# A Helical Minibinder for a Mycoplasmoides HPF/RaiA Protein

A histidine on one of the target's helices offers a binder both a flat ring to pack against and nitrogens for hydrogen bonding. It belongs to an HPF/RaiA family ribosome-associated protein from Mycoplasmoides, approached here by a 65-residue minibinder. All structures and binding effects below are computational predictions, with no experimental measurement behind them.

Target sequence, possibly a single domain: MTNLNLQIRWKNMDKDVLAEEYFYNKITKLLDFNFVNVDEKFKAEITYYAKSNKYKSSLSFAIKGRPDVHAKSNEYSNLQHSINELVEKTLDQLRRIKTQFKNN

Starting binder: QEEEEELEGLSEEELRRLWTREFYEFFDEHYEEWKAAGGTQESADRFYQRIQREFARRMRRRRAQ

Predicted structure:
């Protein structure tokens, strides 16, 4: 079990402890990349849009020797959906970055 | 009698936590299916509503037993 420093900003909604647990568990695989440092602060934001009854999530963190990673999801009625898409986009970015390091 | 009513109160809170975690698993199991079927932002609401109905029906049957 890794000890990620995850900070979630909850916009227009109350903190949801079970959803935070879910988010945390989904992002632990980002540490599989050696240029992602467990000591970094992983800054997340979860926004609820009452007019459309939808959620959006985002994630930002620094990596070794490259510009910061920024990812965000589309809006979904289900927060889990937003989180799954966010993680997929983040992993796609990290995989591309990993390929760049191999070319050296 | 009264003990059963008091346990129902505690049981309901425990059921809500259990149902939330079970829903997370239920959703994750079907998420890959939705993606493979060409899932779009437009279709996401219908998918979520379907999963909610199926899960709610599942939980209702458990309580009726």
């Amino acid at each position: 079990m890794t000890n990620l420093n995850l900070q979630i900003r909850w916009k227009n909604m109350d903190k949801d402890v079970l959803a935070e647990e879910y988010f945390y568990n989904k992002i632990t695989k980002l540490l599989d990349f050696n240029f992602v440092n467990v000591d970094e602060k992983f800054k997340a934001e979860i926004t609820y849009y009452a007019k459309s009854n939808k959620y959006k999530s985002s994630l930002s963190f620094a990596i070794k020797g490259r510009p910061d990673v920024h990812a965000k999801s589309n809006e979904y009625s289900n927060l889990q959906h937003s989180i799954n898409e966010l993680v997929e986009k983040t992993l796609d970015q990290l995989r591309r970055i990993k390929t760049q390091f191999k070319n050296n | 009698q009264e003990e059963e009513e008091e346990l129902e109160g505690l049981s309901e809170e425990e059921l809500r936590r259990l149902w939330t975690r079970e829903f997370y698993e239920f959703f994750d199991e079907h998420y890959e299916e939705w993606k493979a079927a060409g899932g779009t932002q437009e279709s996401a609401d219908r998918f979520y509503q379907r999963i909610q109905r199926e899960f709610a029906r599942r939980m209702r049957r458990r309580r009726a037993q």

The histidine is the target's His81, initially surrounded by the binder's Phe27, Tyr31, Trp34 and Phe47. The binder's second helix also reaches the target's Leu18, Tyr22 and Glu88, while its third lies along the target loop from Asn74 to Asn78. Each candidate is made from the running best and compared with it.

## R17V

If R17V goes ahead, the starting design is predicted to be outperformed. Arg17, on the binder's second helix, has no lasting contact with the target, whereas valine packs against the target's Leu18. This nonpolar pairing plausibly outweighs the loss of contact between the binder's Phe47 and the target's His81. The substitution is carried forward.

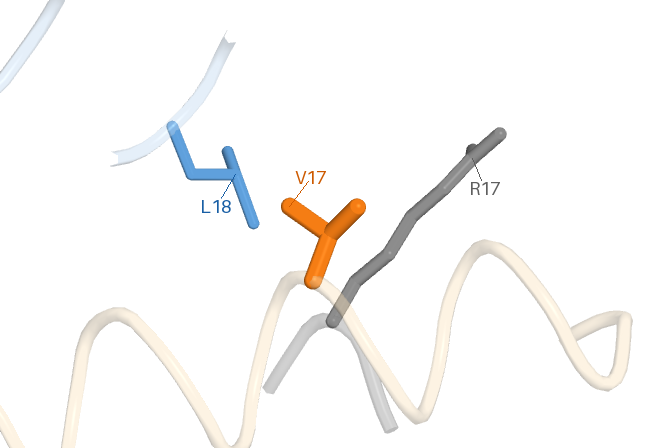
R17V beside the target's Leu18, with the old side chain gray, the new one orange and target residues blue. Here and below, any dashes link polar atoms that lie close in one sampled model; the description keeps to bonds found in a majority of the models.

## R21M

With R21M, the binder is expected to bind far less tightly. Arg21, on the second helix, forms a salt bridge with the target's Glu21. Methionine is long and flexible but uncharged, and the candidate has no reliably modelled placement on the target. The charge pair appears important, and arginine stays.

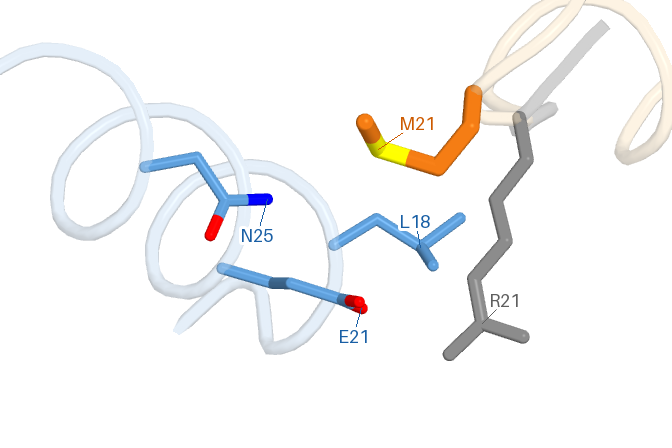
R21M with the target's Leu18, Glu21 and Asn25.

## K35Y

If K35Y is made, binding is likely to be poorer. Tyrosine packs against the target's Glu88 but cannot reproduce the salt bridge made by the binder's Lys35. One helical turn away, the binder's Tyr31 also loses its hydrogen bond to Glu88, while Phe23 and Phe27 lose packing. New hydrogen bonds from binder Asp28 and Gln41 apparently fail to compensate, and lysine is retained.

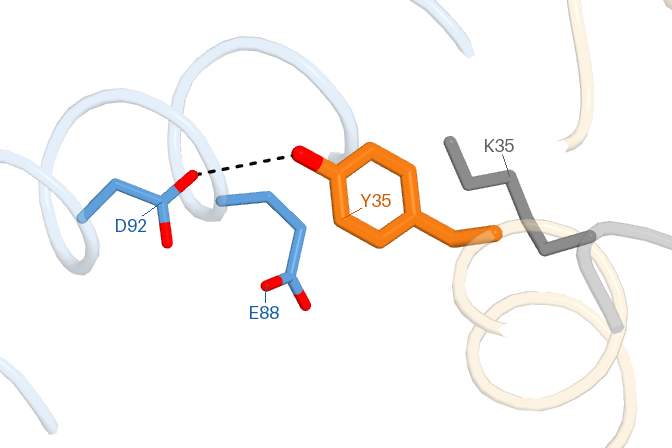
K35Y with the target's Glu88 and Asp92.

## Y31F, K35H and Y48F

With Y31F, K35H and Y48F in place, the modelled binder appears to underperform the running best. The binder's Phe31 still packs on the target's His81 and Asn84 but lacks the hydroxyl that bonded to Glu88. His35, shorter than lysine and mostly neutral, only grazes that glutamate. On the third helix, Phe48 preserves the contact with the target's Asn78. A weakened hold on Glu88 is a reasonable explanation, although the individual effects cannot be separated. None is kept.

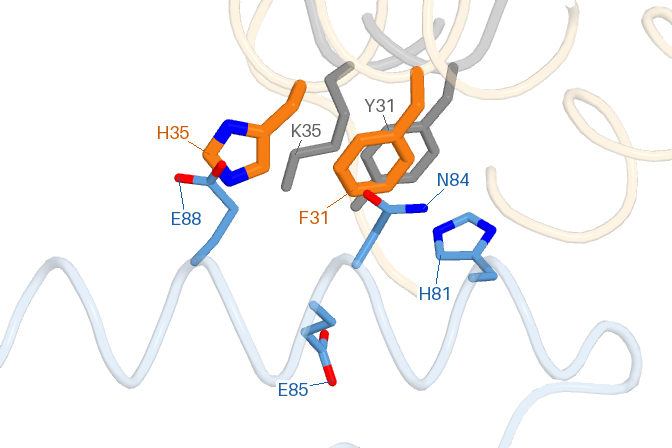
Y31F and K35H with the target's His81, Asn84, Glu85 and Glu88.

## D45L

For the D45L variant, the interface is predicted to bind worse. Asp45, on the binder's third helix, hydrogen-bonds to Ser77 in the target loop. Leucine has a similar branched shape but no polar atoms in its side chain, and it hardly reaches the serine. Farther away, the binder's Val17 and Thr20 lose contact with the target's Leu18, suggesting a shift in how the binder sits. Aspartate stays.

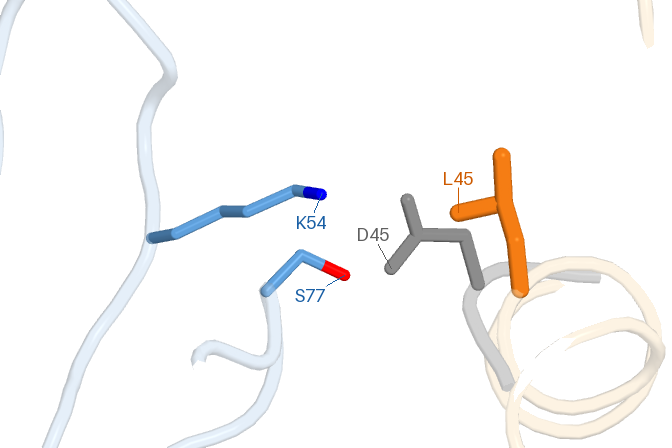
D45L with the target's Lys54 and Ser77.

## D45S

Predicted binding after D45S is much weaker. Serine can form hydrogen bonds, yet no dependable bound arrangement emerges. It is shorter than the binder's Asp45 and lacks its charge, so polarity alone seems insufficient opposite the target's Ser77 and nearby Lys54. The running best is unchanged.

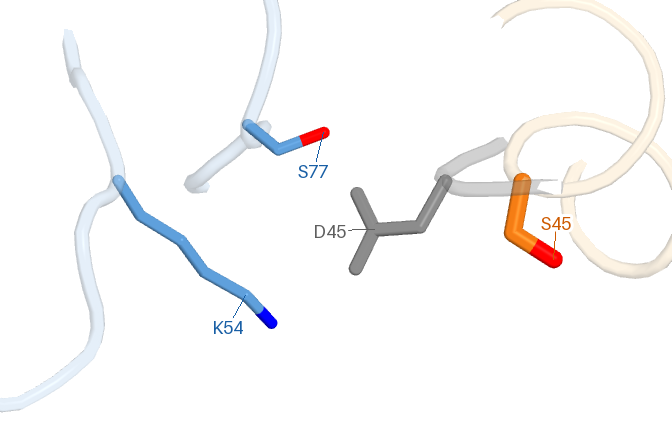
D45S with the target's Lys54 and Ser77.

## L18F, Q41R and F47Q

If L18F, Q41R and F47Q go ahead, the candidate is predicted to outperform the running best. Binder position 18 stays clear of the target with either side chain. On the third helix, Arg41 keeps the glutamine's packing against the target's Asn74 and Tyr76 and adds a hydrogen bond to the backbone of Glu75. Gln47 hydrogen-bonds to the target's His81, which Phe47 no longer held, and the binder's Ala44 now packs there too.

The new polar contacts suit an exposed loop and a histidine ring, but no single substitution can take the credit. All three are carried forward.

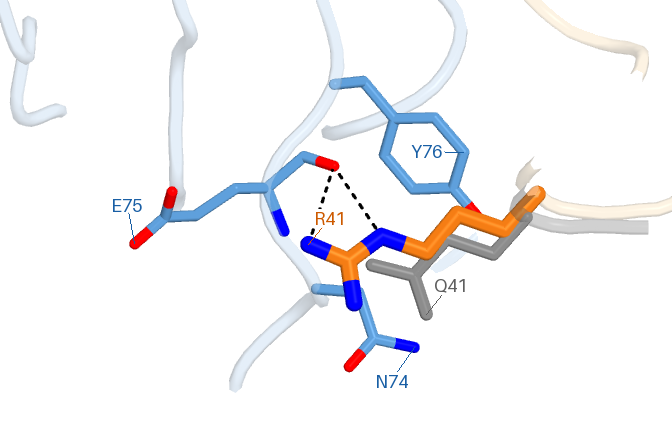
Q41R with the target's Asn74, Glu75 and Tyr76.

## W19E, Y31E and R50E

With W19E, Y31E and R50E, the binder is expected to bind far less tightly. The binder's Trp19 and Arg50 have no persistent target contacts, but Tyr31 packs against the target's His81, Asn84 and Glu88 and hydrogen-bonds to the last. Glutamate removes that ring and puts negative charge near Glu88, while the other substitutions could disturb the binder's fold. With no credible complex to inspect, the cause remains uncertain. The set is discarded.

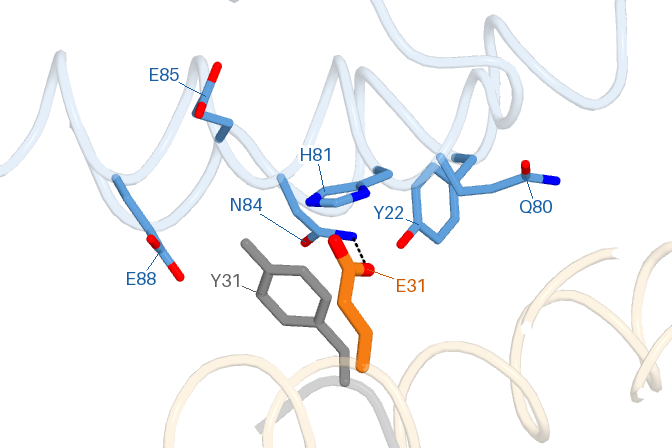
Y31E with the target's Tyr22, Gln80, His81, Asn84, Glu85 and Glu88.

## R16L, D28G and Y31F

If R16L, D28G and Y31F are made, binding is likely to be much poorer. The binder's Arg16 only brushes the target's Leu18, but Asp28 hydrogen-bonds to the target's Tyr22 and forms a salt bridge with Lys26. Glycine can do neither and tends to loosen a helix, while Phe31 again lacks the hydroxyl for Glu88. These losses may together explain why the candidate cannot be placed with confidence. It is set aside.

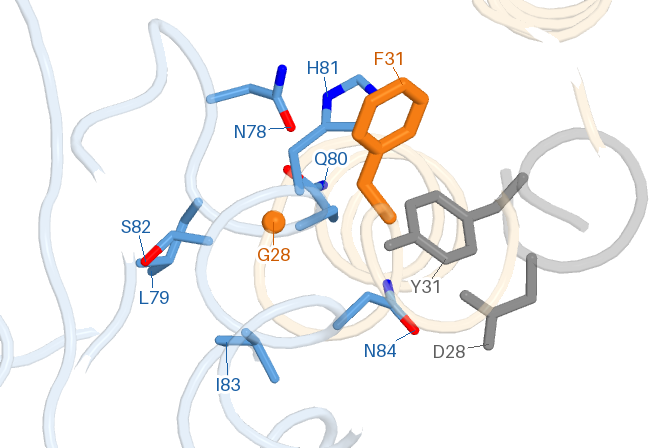
Y31F and D28G, laid onto the earlier design's pose, with target residues Asn78 through Asn84.

## R16H

With R16H in place, the modelled binder appears to outbind the running best. Like the arginine before it, His16 lies early in the second helix and makes only glancing contact with the target's Leu18. The contacts do not explain the gain. The substitution is carried forward.

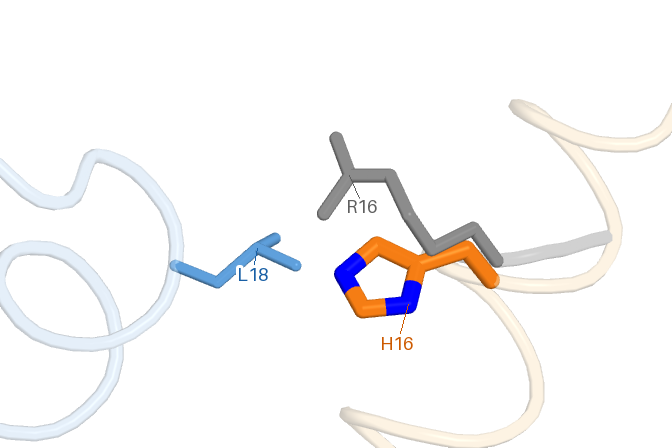
R16H beside the target's Leu18.

## L15I, Q52K and R57A

For the variant with L15I, Q52K and R57A, the interface is predicted to bind worse. None of these binder positions, on the second and third helices, engages the target before or after. The binder's Tyr48 nevertheless loses its packing on the target's His81, which suggests an indirect effect on helix arrangement. None is kept.

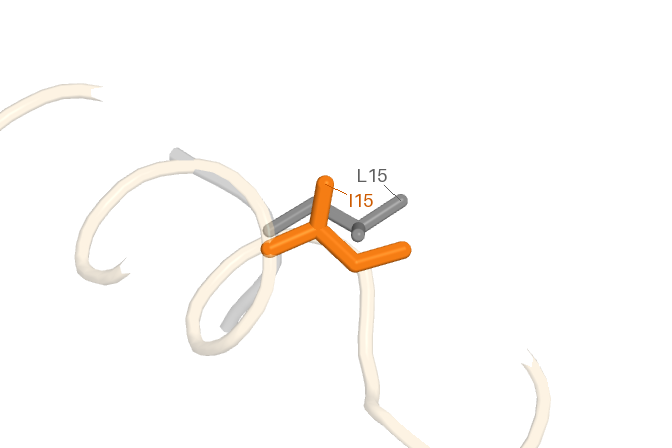
L15I, with no target residue close enough to be drawn.

## E8K

Predicted binding after E8K is about the same. Position 8 lies in a binder loop, where neither glutamate nor lysine holds on to the target. That separation probably explains why reversing the charge matters so little. The running best retains glutamate.

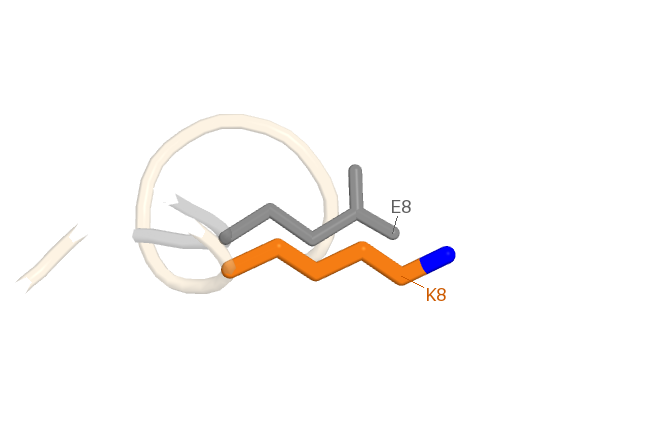
E8K, with no target residue near enough to appear.

## I51V

If I51V goes ahead, the running best is predicted to be outperformed. Neither isoleucine nor valine at this third-helix position makes steady contact with the target, but the binder's Ala44 gains a backbone hydrogen bond to the target's His81. Trimming a methyl group may let the helix settle differently against the histidine. Valine is carried forward.

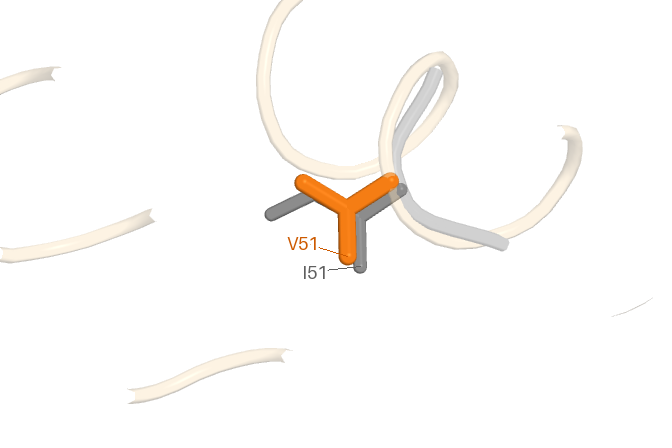
I51V, with no target residue close enough to be drawn.

## E13A

With E13A, the binder is expected to bind about as tightly. Position 13, near the start of the binder's second helix, is outside the interface with either residue. Alanine suits a helix and sacrifices no target contact, consistent with the neutral result. The substitution is not adopted.

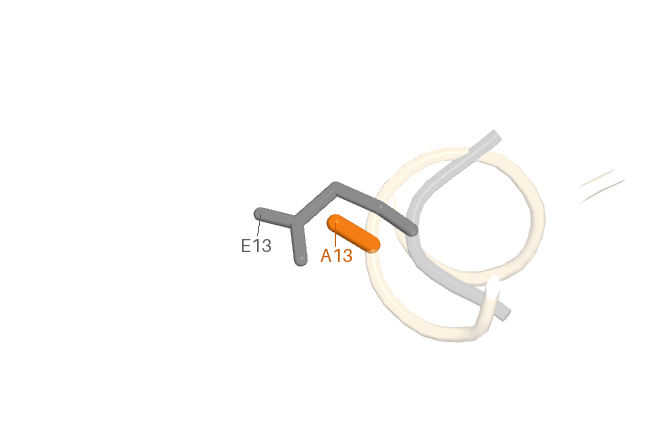
E13A, with no target residue near enough to appear.

## F23N, D28W and W34S

If F23N, D28W and W34S are made, binding is likely to be much poorer. All three lie on the binder's second helix. Phe23 only skims the target's Gln80, but Trp34 packs on His81, and Asp28 links the target's Tyr22, Lys26 and Asn84. The candidate removes aromatic bulk and puts a large, uncharged ring into that polar junction. No trustworthy complex results, so blame cannot be apportioned, and the set is dropped.

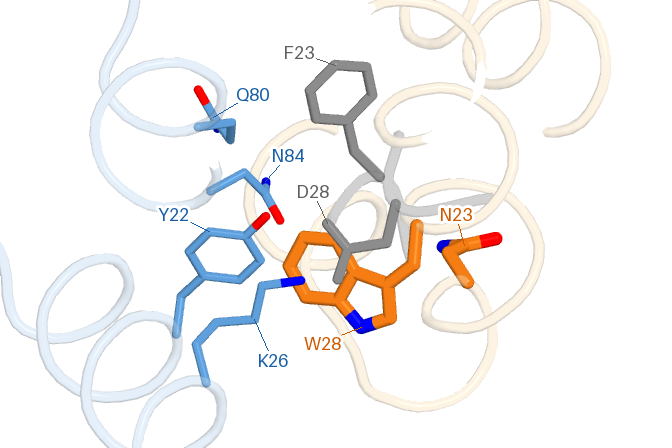
D28W and F23N, laid onto the earlier design's pose, with the target's Tyr22, Lys26, Gln80 and Asn84.

## Y31D, K35R and D45E

With Y31D, K35R and D45E in place, the modelled binder appears to fall far short of the running best. Arg35 and Glu45 preserve the charges that pair with the target's Glu88 and Lys54, though with altered reach. Asp31 trades the ring on the target's His81 for an acid near Glu88. That is the most drastic chemical change, but it is not tested alone, and the candidate's placement is unresolved. None is retained.

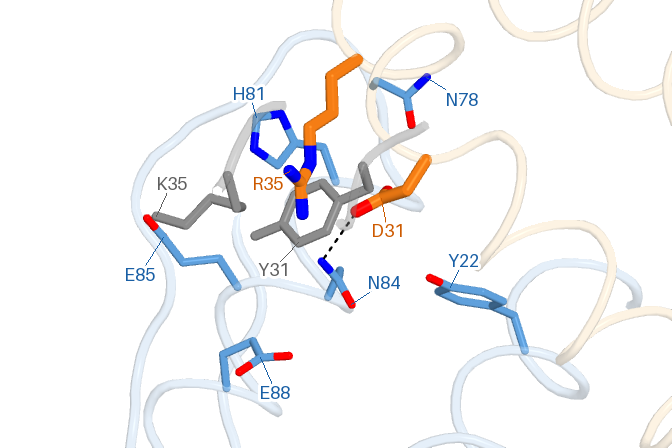
Y31D and K35R with the target's Tyr22, Asn78, His81, Asn84, Glu85 and Glu88.

## D45Y

For the D45Y variant, the interface is predicted to bind far worse. In the running best, Asp45 forms a salt bridge with the target's Lys54 as well as its hydrogen bond to Ser77. Tyrosine offers a hydroxyl on a bulky, neutral ring and yields no convincing bound structure. Together with leucine and serine, it suggests that this position needs a compact carboxylate. Aspartate stays.

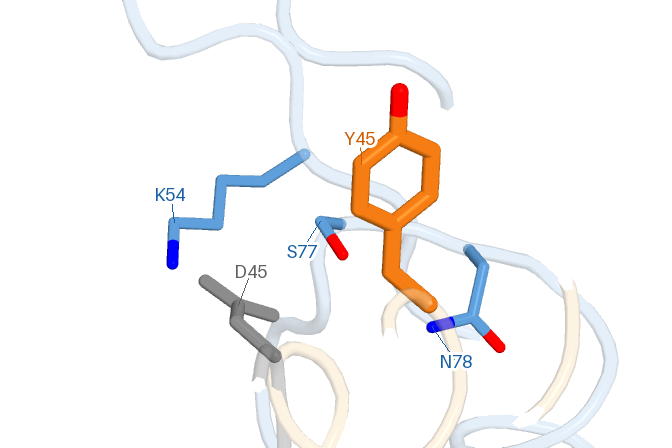
D45Y, laid onto the earlier design's pose, with the target's Lys54, Ser77 and Asn78.

## The resulting design

The best design overall carries R16H, R17V, L18F, Q41R, F47Q and I51V. It is predicted to bind far better than the starting design, through a confidently modelled interface.

Final binder: QEEEEELEGLSEEELHVFWTREFYEFFDEHYEEWKAAGGTRESADRQYQRVQREFARRMRRRRAQ

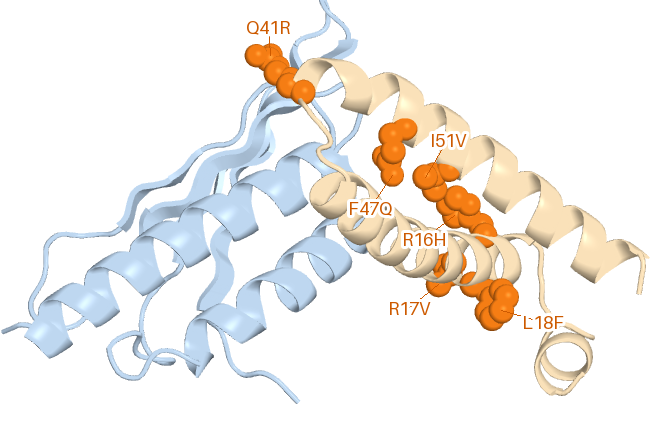
The final complex, with the target pale blue, the binder pale orange and side chains that differ from the start as orange spheres.

## What the target wants from a binder

The predictions favor aromatic packing around the target's His81, supplied by binder Phe27, Tyr31, Trp34 and Tyr48, with a small Ala44 and a hydrogen-bonding Gln47 alongside. The target's Leu18 suits nonpolar contact from Val17, backed by Thr20 and Tyr24, and the target loop accommodates Arg41.

Around this packing, the predictions favor matched charges: binder Arg21 with target Glu21, Asp28 with Lys26, Lys35 with Glu88, and Asp45 with Lys54 and its hydrogen-bond partner Ser77. Single substitutions support positions 21, 35 and 45 directly. The case for Asp28, and for the Tyr31 hydroxyl directed at Glu88, rests on contacts and combined substitutions. His16 and Val51 are also favored, though neither makes a firm target contact.

The changes to avoid, on these predictions, are neutral replacements in the salt bridges and probably acids at binder position 31. Positions 8 and 13 tolerate the substitutions tried, but other residues away from the target can still influence how the helices meet it.